The starting design is a nanobody (VHH) modelled against a phage head-tail connector protein from Blautia. It lies along a mostly helical surface of the target, using its three CDR loops and part of its framework.

Target sequence: MAYTETDLEITVDWLKDMLREKSSVADTEIRDLIESCVLELKIAGVQGKLTDPLYRQAVKLYAKAHFGYDSDSEKFLKAFQNLRDSMALSGEYGGGASGL

Starting nanobody: QVQLQESGGGLVQAGGSLRLSCAASGSTSSINVMGWYRQAPGKEREFVAGINSGGRAGYADSVKGRFTISRDNDTVYLQMNSLKPEDTAVYYCAATVGGGSSRGVIRVYWGQGTQVTVSS

Backbone model:
Amino acid sequence: MAYTETDLEITVDWLKDMLREKSSVADTEIRDLIESCVLELKIAGVQGKLTDPLYRQAVKLYAKAHFGYDSDSEKFLKAFQNLRDSMALSGEYGGGASGL
Amino acid sequence: QVQLQESGGGLVQAGGSLRLSCAASGSTSSINVMGWYRQAPGKEREFVAGINSGGRAGYADSVKGRFTISRDNDTVYLQMNSLKPEDTAVYYCAATVGGGSSRGVIRVYWGQGTQVTVSS
Repeated sequence: MAYTETDLEITVDWLKDMLREKSSVADTEIRDLIESCVLELKIAGVQGKLTDPLYRQAVKLYAKAHFGYDSDSEKFLKAFQNLRDSMALSGEYGGGASGL
Repeated sequence: QVQLQESGGGLVQAGGSLRLSCAASGSTSSINVMGWYRQAPGKEREFVAGINSGGRAGYADSVKGRFTISRDNDTVYLQMNSLKPEDTAVYYCAATVGGGSSRGVIRVYWGQGTQVTVSS
């Protein structure tokens, strides 16, 4: 499913608050991070929108795993992967997955 | 820096086929995912297909069964069969550096786009 530029901008602002990032110099990095996350979810067969709460939880975990140097980054990456895989197998978020 | 160059767009009649290519050059050793997006006039850009370095591919529902993404090193291909007028769009190649299981800064690079026009 597609996402709008507005949804992307809202998500960037939300992640900046959550990551305690106030500067606009990180905006490009955070946009690229969201796009990379969406690609990972699409490849795994996860459907959803950036406005969906569980989808946003996946984006949050991915952001915590990859943004800056975080001592807990491996925990967040594992949590992201577990959520992604659970969503892919669900009836609500799973779809289009080939052979999973 | 990574540069992406698309090719293979054009005009085709409904039911026809096209094959898009996207070659990456520059600092390509850390490319994780490559993929295709499209944007039709007056519409938002949308995901079409993506493929990771391990060869796993994902597709938008609207193209499943008709489009096939494949990858050979740092070149990605999109085979588009059974084309419909609603597939008319500018197709953009994208590549991610970092991400997946990798730690570190993530960058997404975009190509210039190639026009695909499907006439009825």

Residues are numbered sequentially along each chain, not by an antibody scheme. All structures and binding outcomes here are computed predictions, with no experimental measurement behind them.

CDR3 runs over target residues E29, D32, L33, E35 and S36 and reaches Y62 and H66. V33 in CDR1 and F47 in the framework meet target L39, while R56 in CDR2 rests on target I43 and A44. Each step mutates the current lead, initially this design, and is compared with it.

The first step is A57->V in CDR2, where the alanine only grazes target I43 and S98. When it comes to this mutation, predicted binding stays where it was. Valine still just brushes target I43, so its extra bulk probably finds little to cover. Alanine stays.

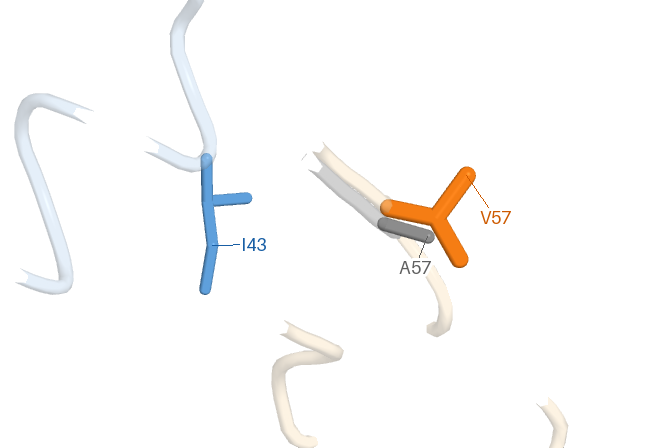
A57->V beside target I43, with the old side chain in gray, the new one in orange and target residues in blue. In every panel, a dashed line is a polar contact in that particular model; the text goes by what most predictions agree on, which may be fewer bonds.

The next step combines S30->G in CDR1 with G100->P and R107->M in CDR3. S30 has no steady contact, the G100 backbone hydrogen-bonds to target E40, Y62 and H66, and R107 skims target D32. The binder bearing these mutations is predicted to fall far short of the current lead, and is dropped. It cannot be placed reliably on the target. Proline lacks a backbone NH and restricts loop shape, which makes it a plausible cause, but it is not tested alone.

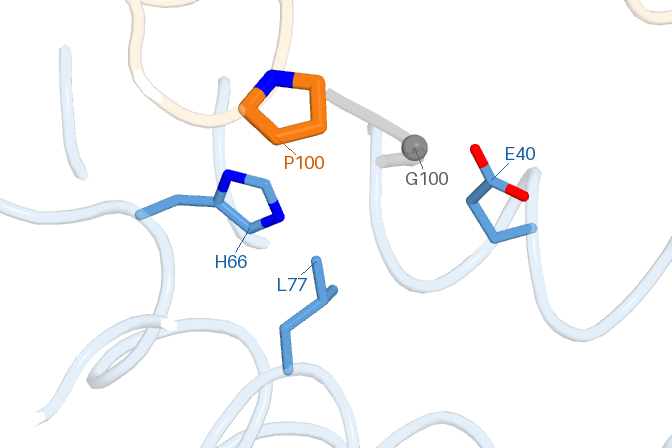
G100->P with target E40, H66 and L77, the variant overlaid on the earlier design's pose.

V105->F enlarges a CDR3 residue that lies against target E29. With this mutation, the binder is expected to hold the target much as before. The ring meets the same glutamate and finds no new partner, which may be why size gains nothing here. Valine is retained.

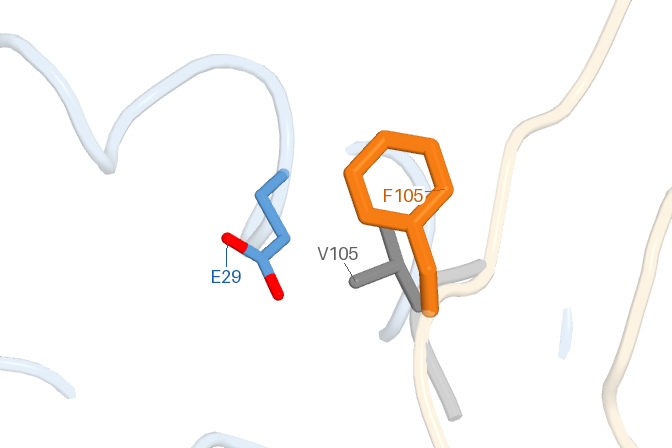
V105->F next to target E29.

G99->A adds a methyl group in CDR3, where the glycine lightly touches target S36, E40, Y62 and H66. The predicted outcome is a complex of about the same stability. Alanine keeps those light contacts. Binder S101 gains a backbone hydrogen bond to target H66 while G100 and S102 lose theirs, suggesting that the loop can trade such bonds at little cost. The mutation is not kept.

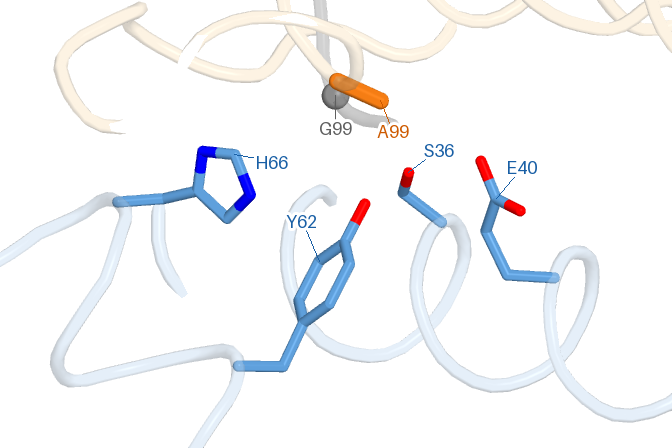
G99->A among target S36, E40, Y62 and H66.

V108->F changes a CDR3 residue that sits against target D32 and E35 and hydrogen-bonds to D32 through its backbone. In the model, it appears to improve binding. Phenylalanine preserves those contacts and extends to target S36 and L39. The ring likely helps by covering more of the helix and reaching the nonpolar leucine, even though binder G100 loses its bond to target H66. This variant becomes the current lead.

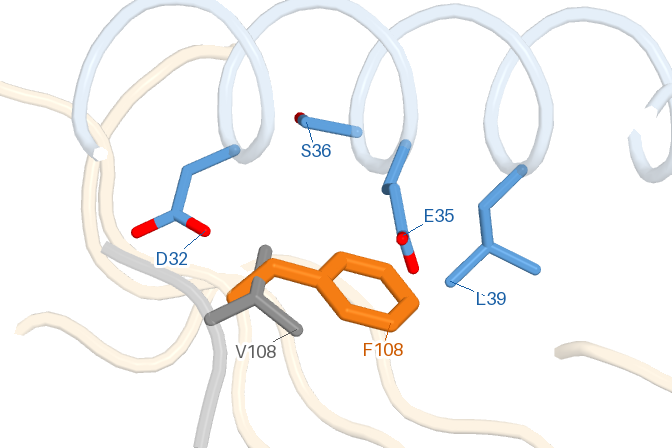
V108->F with target D32, E35, S36 and L39.

S102->R replaces a CDR3 serine that now only brushes target H66. Predicted binding stays about level. The arginine makes no lasting contact, so its charge presumably goes unused, and the lead keeps serine.

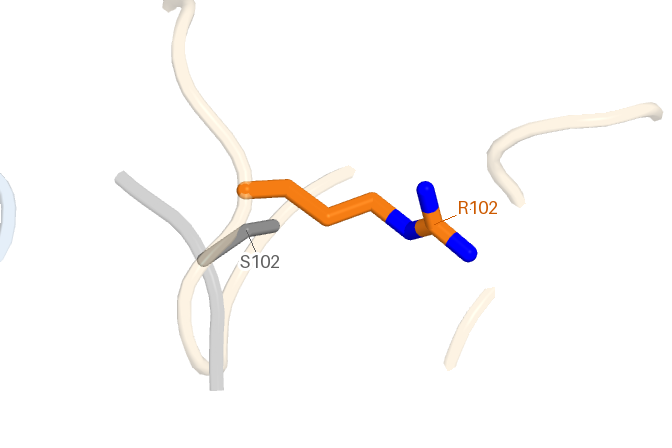
S102->R, with no target residue near enough to draw.

T96->E puts an acid in CDR3, where the threonine rests on target S36. The binder bearing it is predicted to perform like the current lead. Glutamate keeps that contact and hydrogen-bonds to target Y62, but also approaches the like charge of target E40. The attraction and repulsion may cancel. The mutation is set aside.

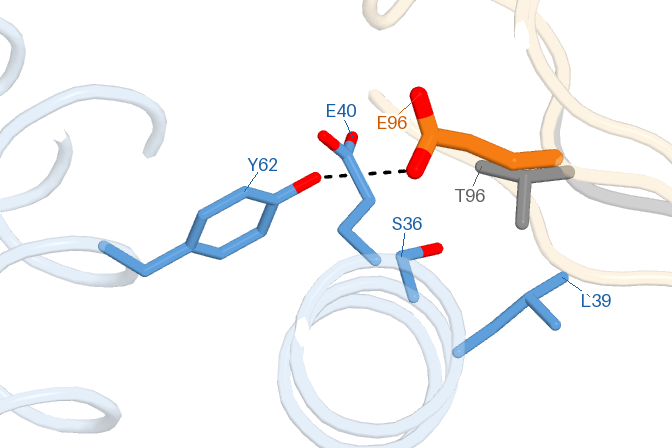
T96->E with target S36, L39, E40 and Y62.

F108->I swaps the ring spanning target D32, E35, S36 and L39 for a branched aliphatic side chain. With isoleucine, the binder is expected to bind less avidly. The backbone bond to target D32 survives, but packing shrinks to E35 and S36. Hydrophobicity alone seems insufficient without the ring's reach and breadth. Phenylalanine stays.

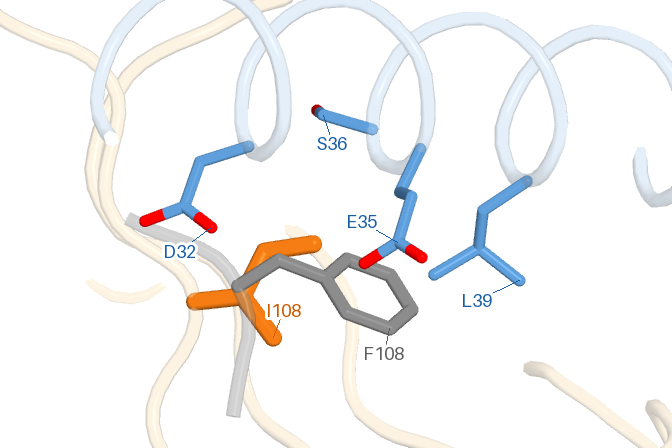
F108->I with target D32, E35, S36 and L39.

V33->I, R107->Q and F108->V come together. V33 lies against target L39 and I43, R107 grazes target E29 and D32, and F108 covers its patch from D32 to L39. The computed outcome is a less stable complex. I33 adds contact with target E40 and Q107 still skims D32, but V108 packs against D32 alone. Losing the ring is the likeliest cause, given the neighbouring results at that position, though the three effects are not separated. None is kept.

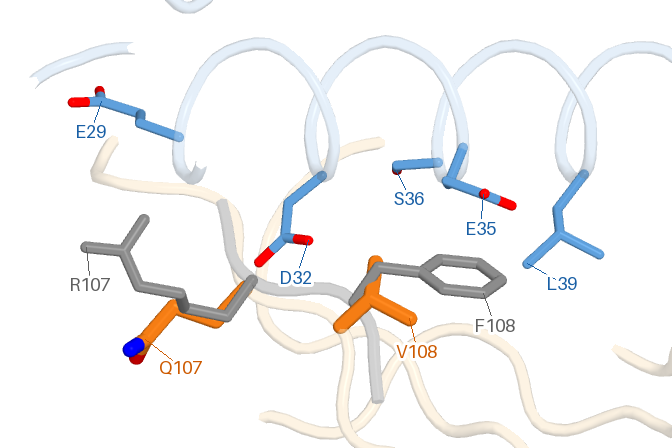
F108->V and R107->Q with target E29, D32, E35, S36 and L39.

T96->S removes a methyl group from the residue resting on target S36. It appears to strengthen predicted binding. Serine stays against S36 and now hydrogen-bonds to it as well. The smaller side chain probably lets its hydroxyl adopt a better angle, without bringing a charge near target E40. The current lead now carries S96 and F108.

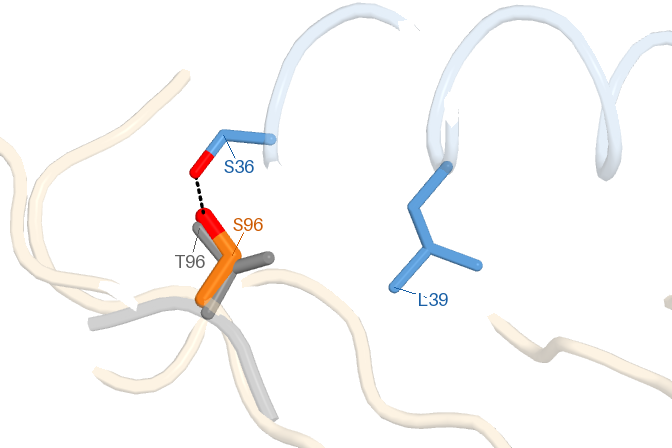
T96->S beside target S36 and L39.

Next come S96->T, S101->G and F108->M, all in CDR3. S96 holds the hydrogen bond to target S36, S101 just touches target L77, and F108 spans target D32 to L39. For this combination, predicted binding gets much worse. T96 loses the hydrogen bond, M108 packs against only target D32 and E35, and binder I106 comes off target L33. G101 makes only glancing contacts. The losses around the same helix probably add up, and the lead is unchanged.

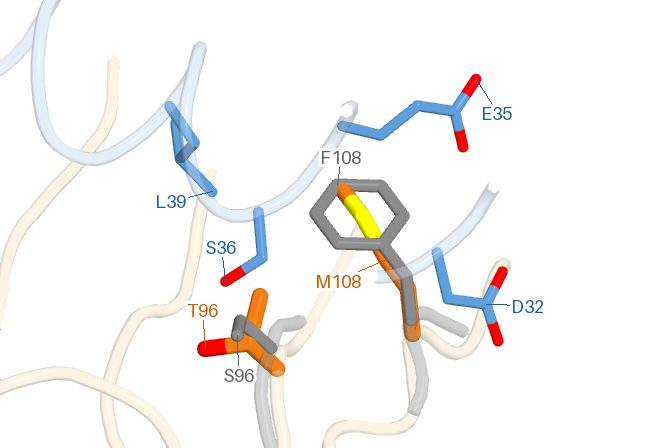
F108->M and S96->T with target D32, E35, S36 and L39.

G50->V and A57->F in CDR2 are joined by I106->N in CDR3. G50 grazes target L39 and I43, A57 grazes I43, and I106 nestles against target L33, Y62 and H66. The binder bearing them is predicted to underperform the current lead by a wide margin. V50 now packs against target L39 and I43, F57 meets target G99, and binder R103 gains a salt bridge to target E29. However, N106 abandons the isoleucine's contacts and only skims target D32, while binder V33 and R56 lose contact with target I43 and A44, respectively. A polar amide likely suits the leucine and aromatic rings poorly, although added bulk in CDR2 could also contribute. The variant is dropped.

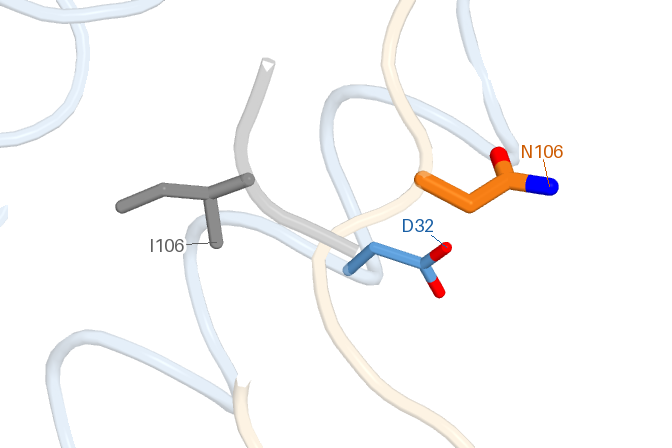
I106->N near target D32, with the old binder overlaid on the new pose.

R107->K exchanges one positive side chain for another at a position lightly touching target D32 and S36. With lysine, the binder is expected to bind just as before. The same faint contacts remain, consistent with a peripheral role, and arginine is retained.

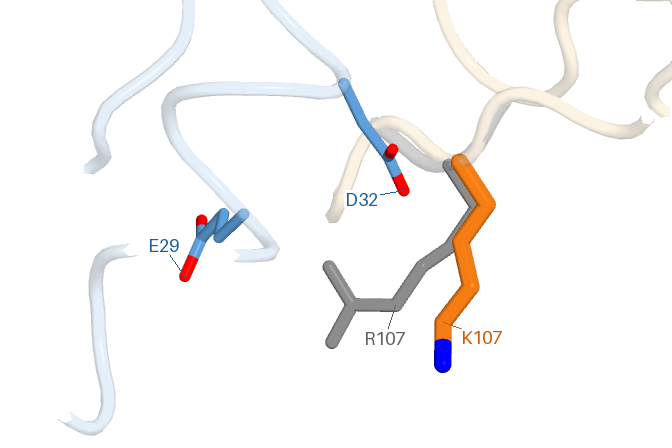
R107->K near target E29 and D32.

S96->T, V105->Y and F108->V alter the residues that bond to target S36, lie against E29, and cover D32 to L39, respectively. The predicted outcome is a greatly destabilized complex. Y105 still meets target E29, but T96 lacks the hydrogen bond and V108 packs only against target D32. Undoing both earlier gains could explain the decline, especially as another aromatic residue was tolerated at 105. The lead stands.

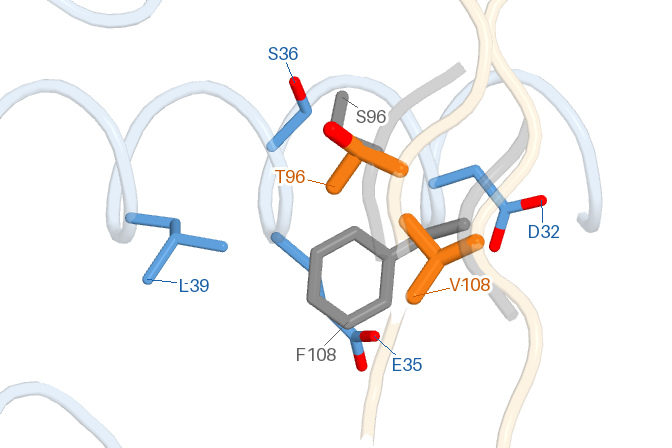
F108->V and S96->T with target D32, E35, S36 and L39.

G58->T in CDR2 is combined with G98->E and R107->Y in CDR3. G58 brushes target K42 and I43, G98 has no steady contact, and R107 skims target D32 and S36. In the model, the set appears to impair binding severely, and it is discarded. No dependable pose emerges, so there are no new contacts to interpret. The glycines may provide space or backbone flexibility, but no single mutation can be blamed.

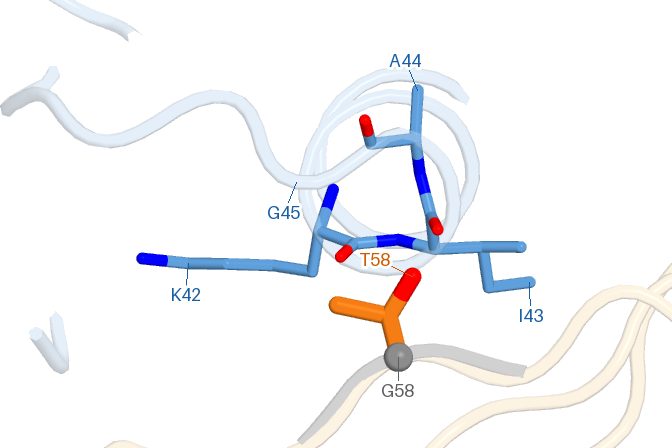
G58->T with target K42, I43, A44 and G45, the variant overlaid on the earlier design's pose.

V33->S in CDR1, the adjacent M34->H and R56->K in CDR2 form the next step. V33 lies against target L39, E40 and I43, and M34 grazes L39. R56 rests on target I43 and A44 and hydrogen-bonds to the A44 backbone. With this trio, predicted binding gets better. S33 packs only against target L39, H34 lightly touches L39 and I43, and K56 keeps the packing but loses the hydrogen bond. Binder N32 also loses its bond to target E40. These contacts do not explain the gain, and no mutation is isolated. All three enter the current lead.

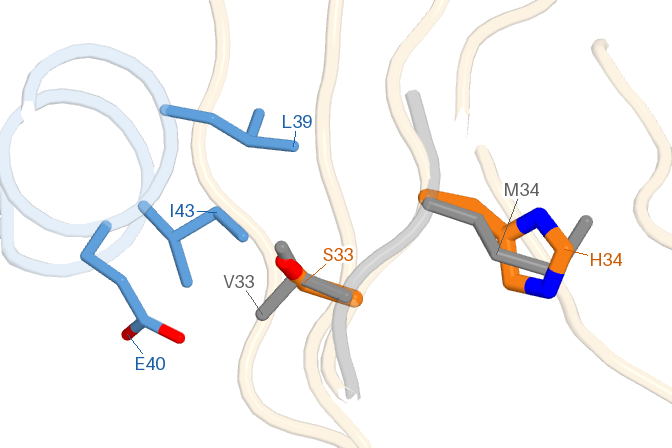
V33->S and M34->H with target L39, E40 and I43.

S96->D, G100->S and R103->H all fall in CDR3. S96 bonds to target S36, G100 now only brushes target H66, and R103 lies against target Y69. The binder bearing them is predicted to do far worse than the current lead. The pose shifts: D96 sits near the like charge of target E40, and S100 and H103 make only faint contacts. Binder K56 leaves target I43 and A44, and F108 loses its backbone bond to target D32. Repulsion without the compensating bond that glutamate made at 96 may contribute, but the other mutations could also move the loop. None is carried forward.

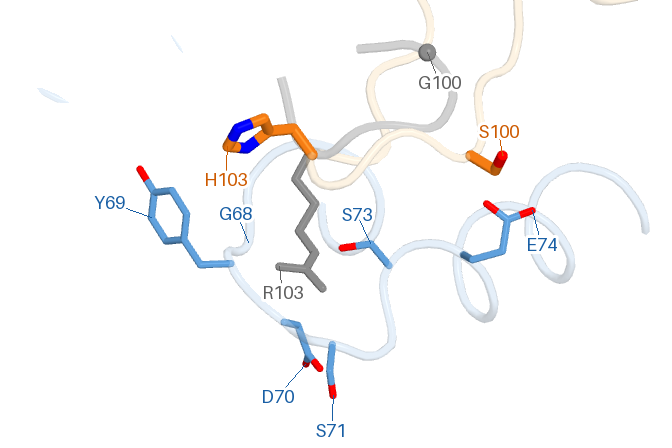
R103->H and G100->S with target G68, Y69, D70, S71, S73 and E74.

R107->K is tried on this lead, where the arginine forms a salt bridge with target D32. With lysine, the binder may well bind just as before, according to the prediction. K107 only skims target D32 and S36, so the salt bridge seems to contribute little. Arginine stays.

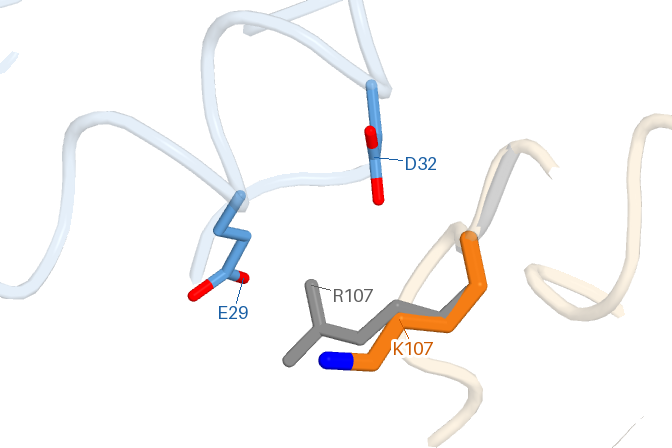
R107->K beside target E29 and D32.

The best design overall carries V33->S, M34->H, R56->K, T96->S and V108->F. It is predicted to bind far better than the starting design, and its interface is modelled with confidence.

Final nanobody: QVQLQESGGGLVQAGGSLRLSCAASGSTSSINSHGWYRQAPGKEREFVAGINSGGKAGYADSVKGRFTISRDNDTVYLQMNSLKPEDTAVYYCAASVGGGSSRGVIRFYWGQGTQVTVSS

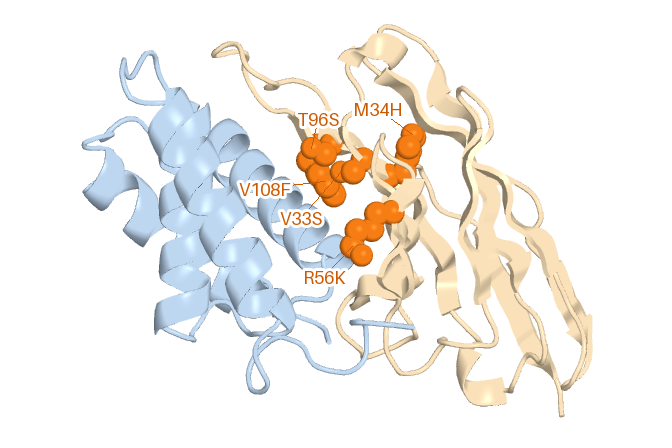
The whole final complex, with the target in pale blue, the binder in pale orange and side chains that differ from the start as orange spheres.

The predictions favor a binder that closely covers the target helix from D32 to L39. The clearest preferences are phenylalanine at binder 108, broad enough to span D32, E35, S36 and L39, and serine at 96, whose small side chain hydrogen-bonds to target S36. Less directly, they favor a hydrophobic residue at binder 106 against target L33 and H66. Binder S33, F47, N52 and K56 cover the target patch of L39, K42, I43 and A44, with S33, H34 and K56 supported only as a set.

Extra bulk at binder 57 or 105 and a charge at 102 bring no predicted gain, and 107 accepts either arginine or lysine. The predictions argue against aliphatic replacements for F108 and give no reason to put an acid at 96, near target E40. They also suggest caution with a polar residue at 106 or with replacing the glycines at 50, 58, 98 and 100, though those mutations are seen only in combinations.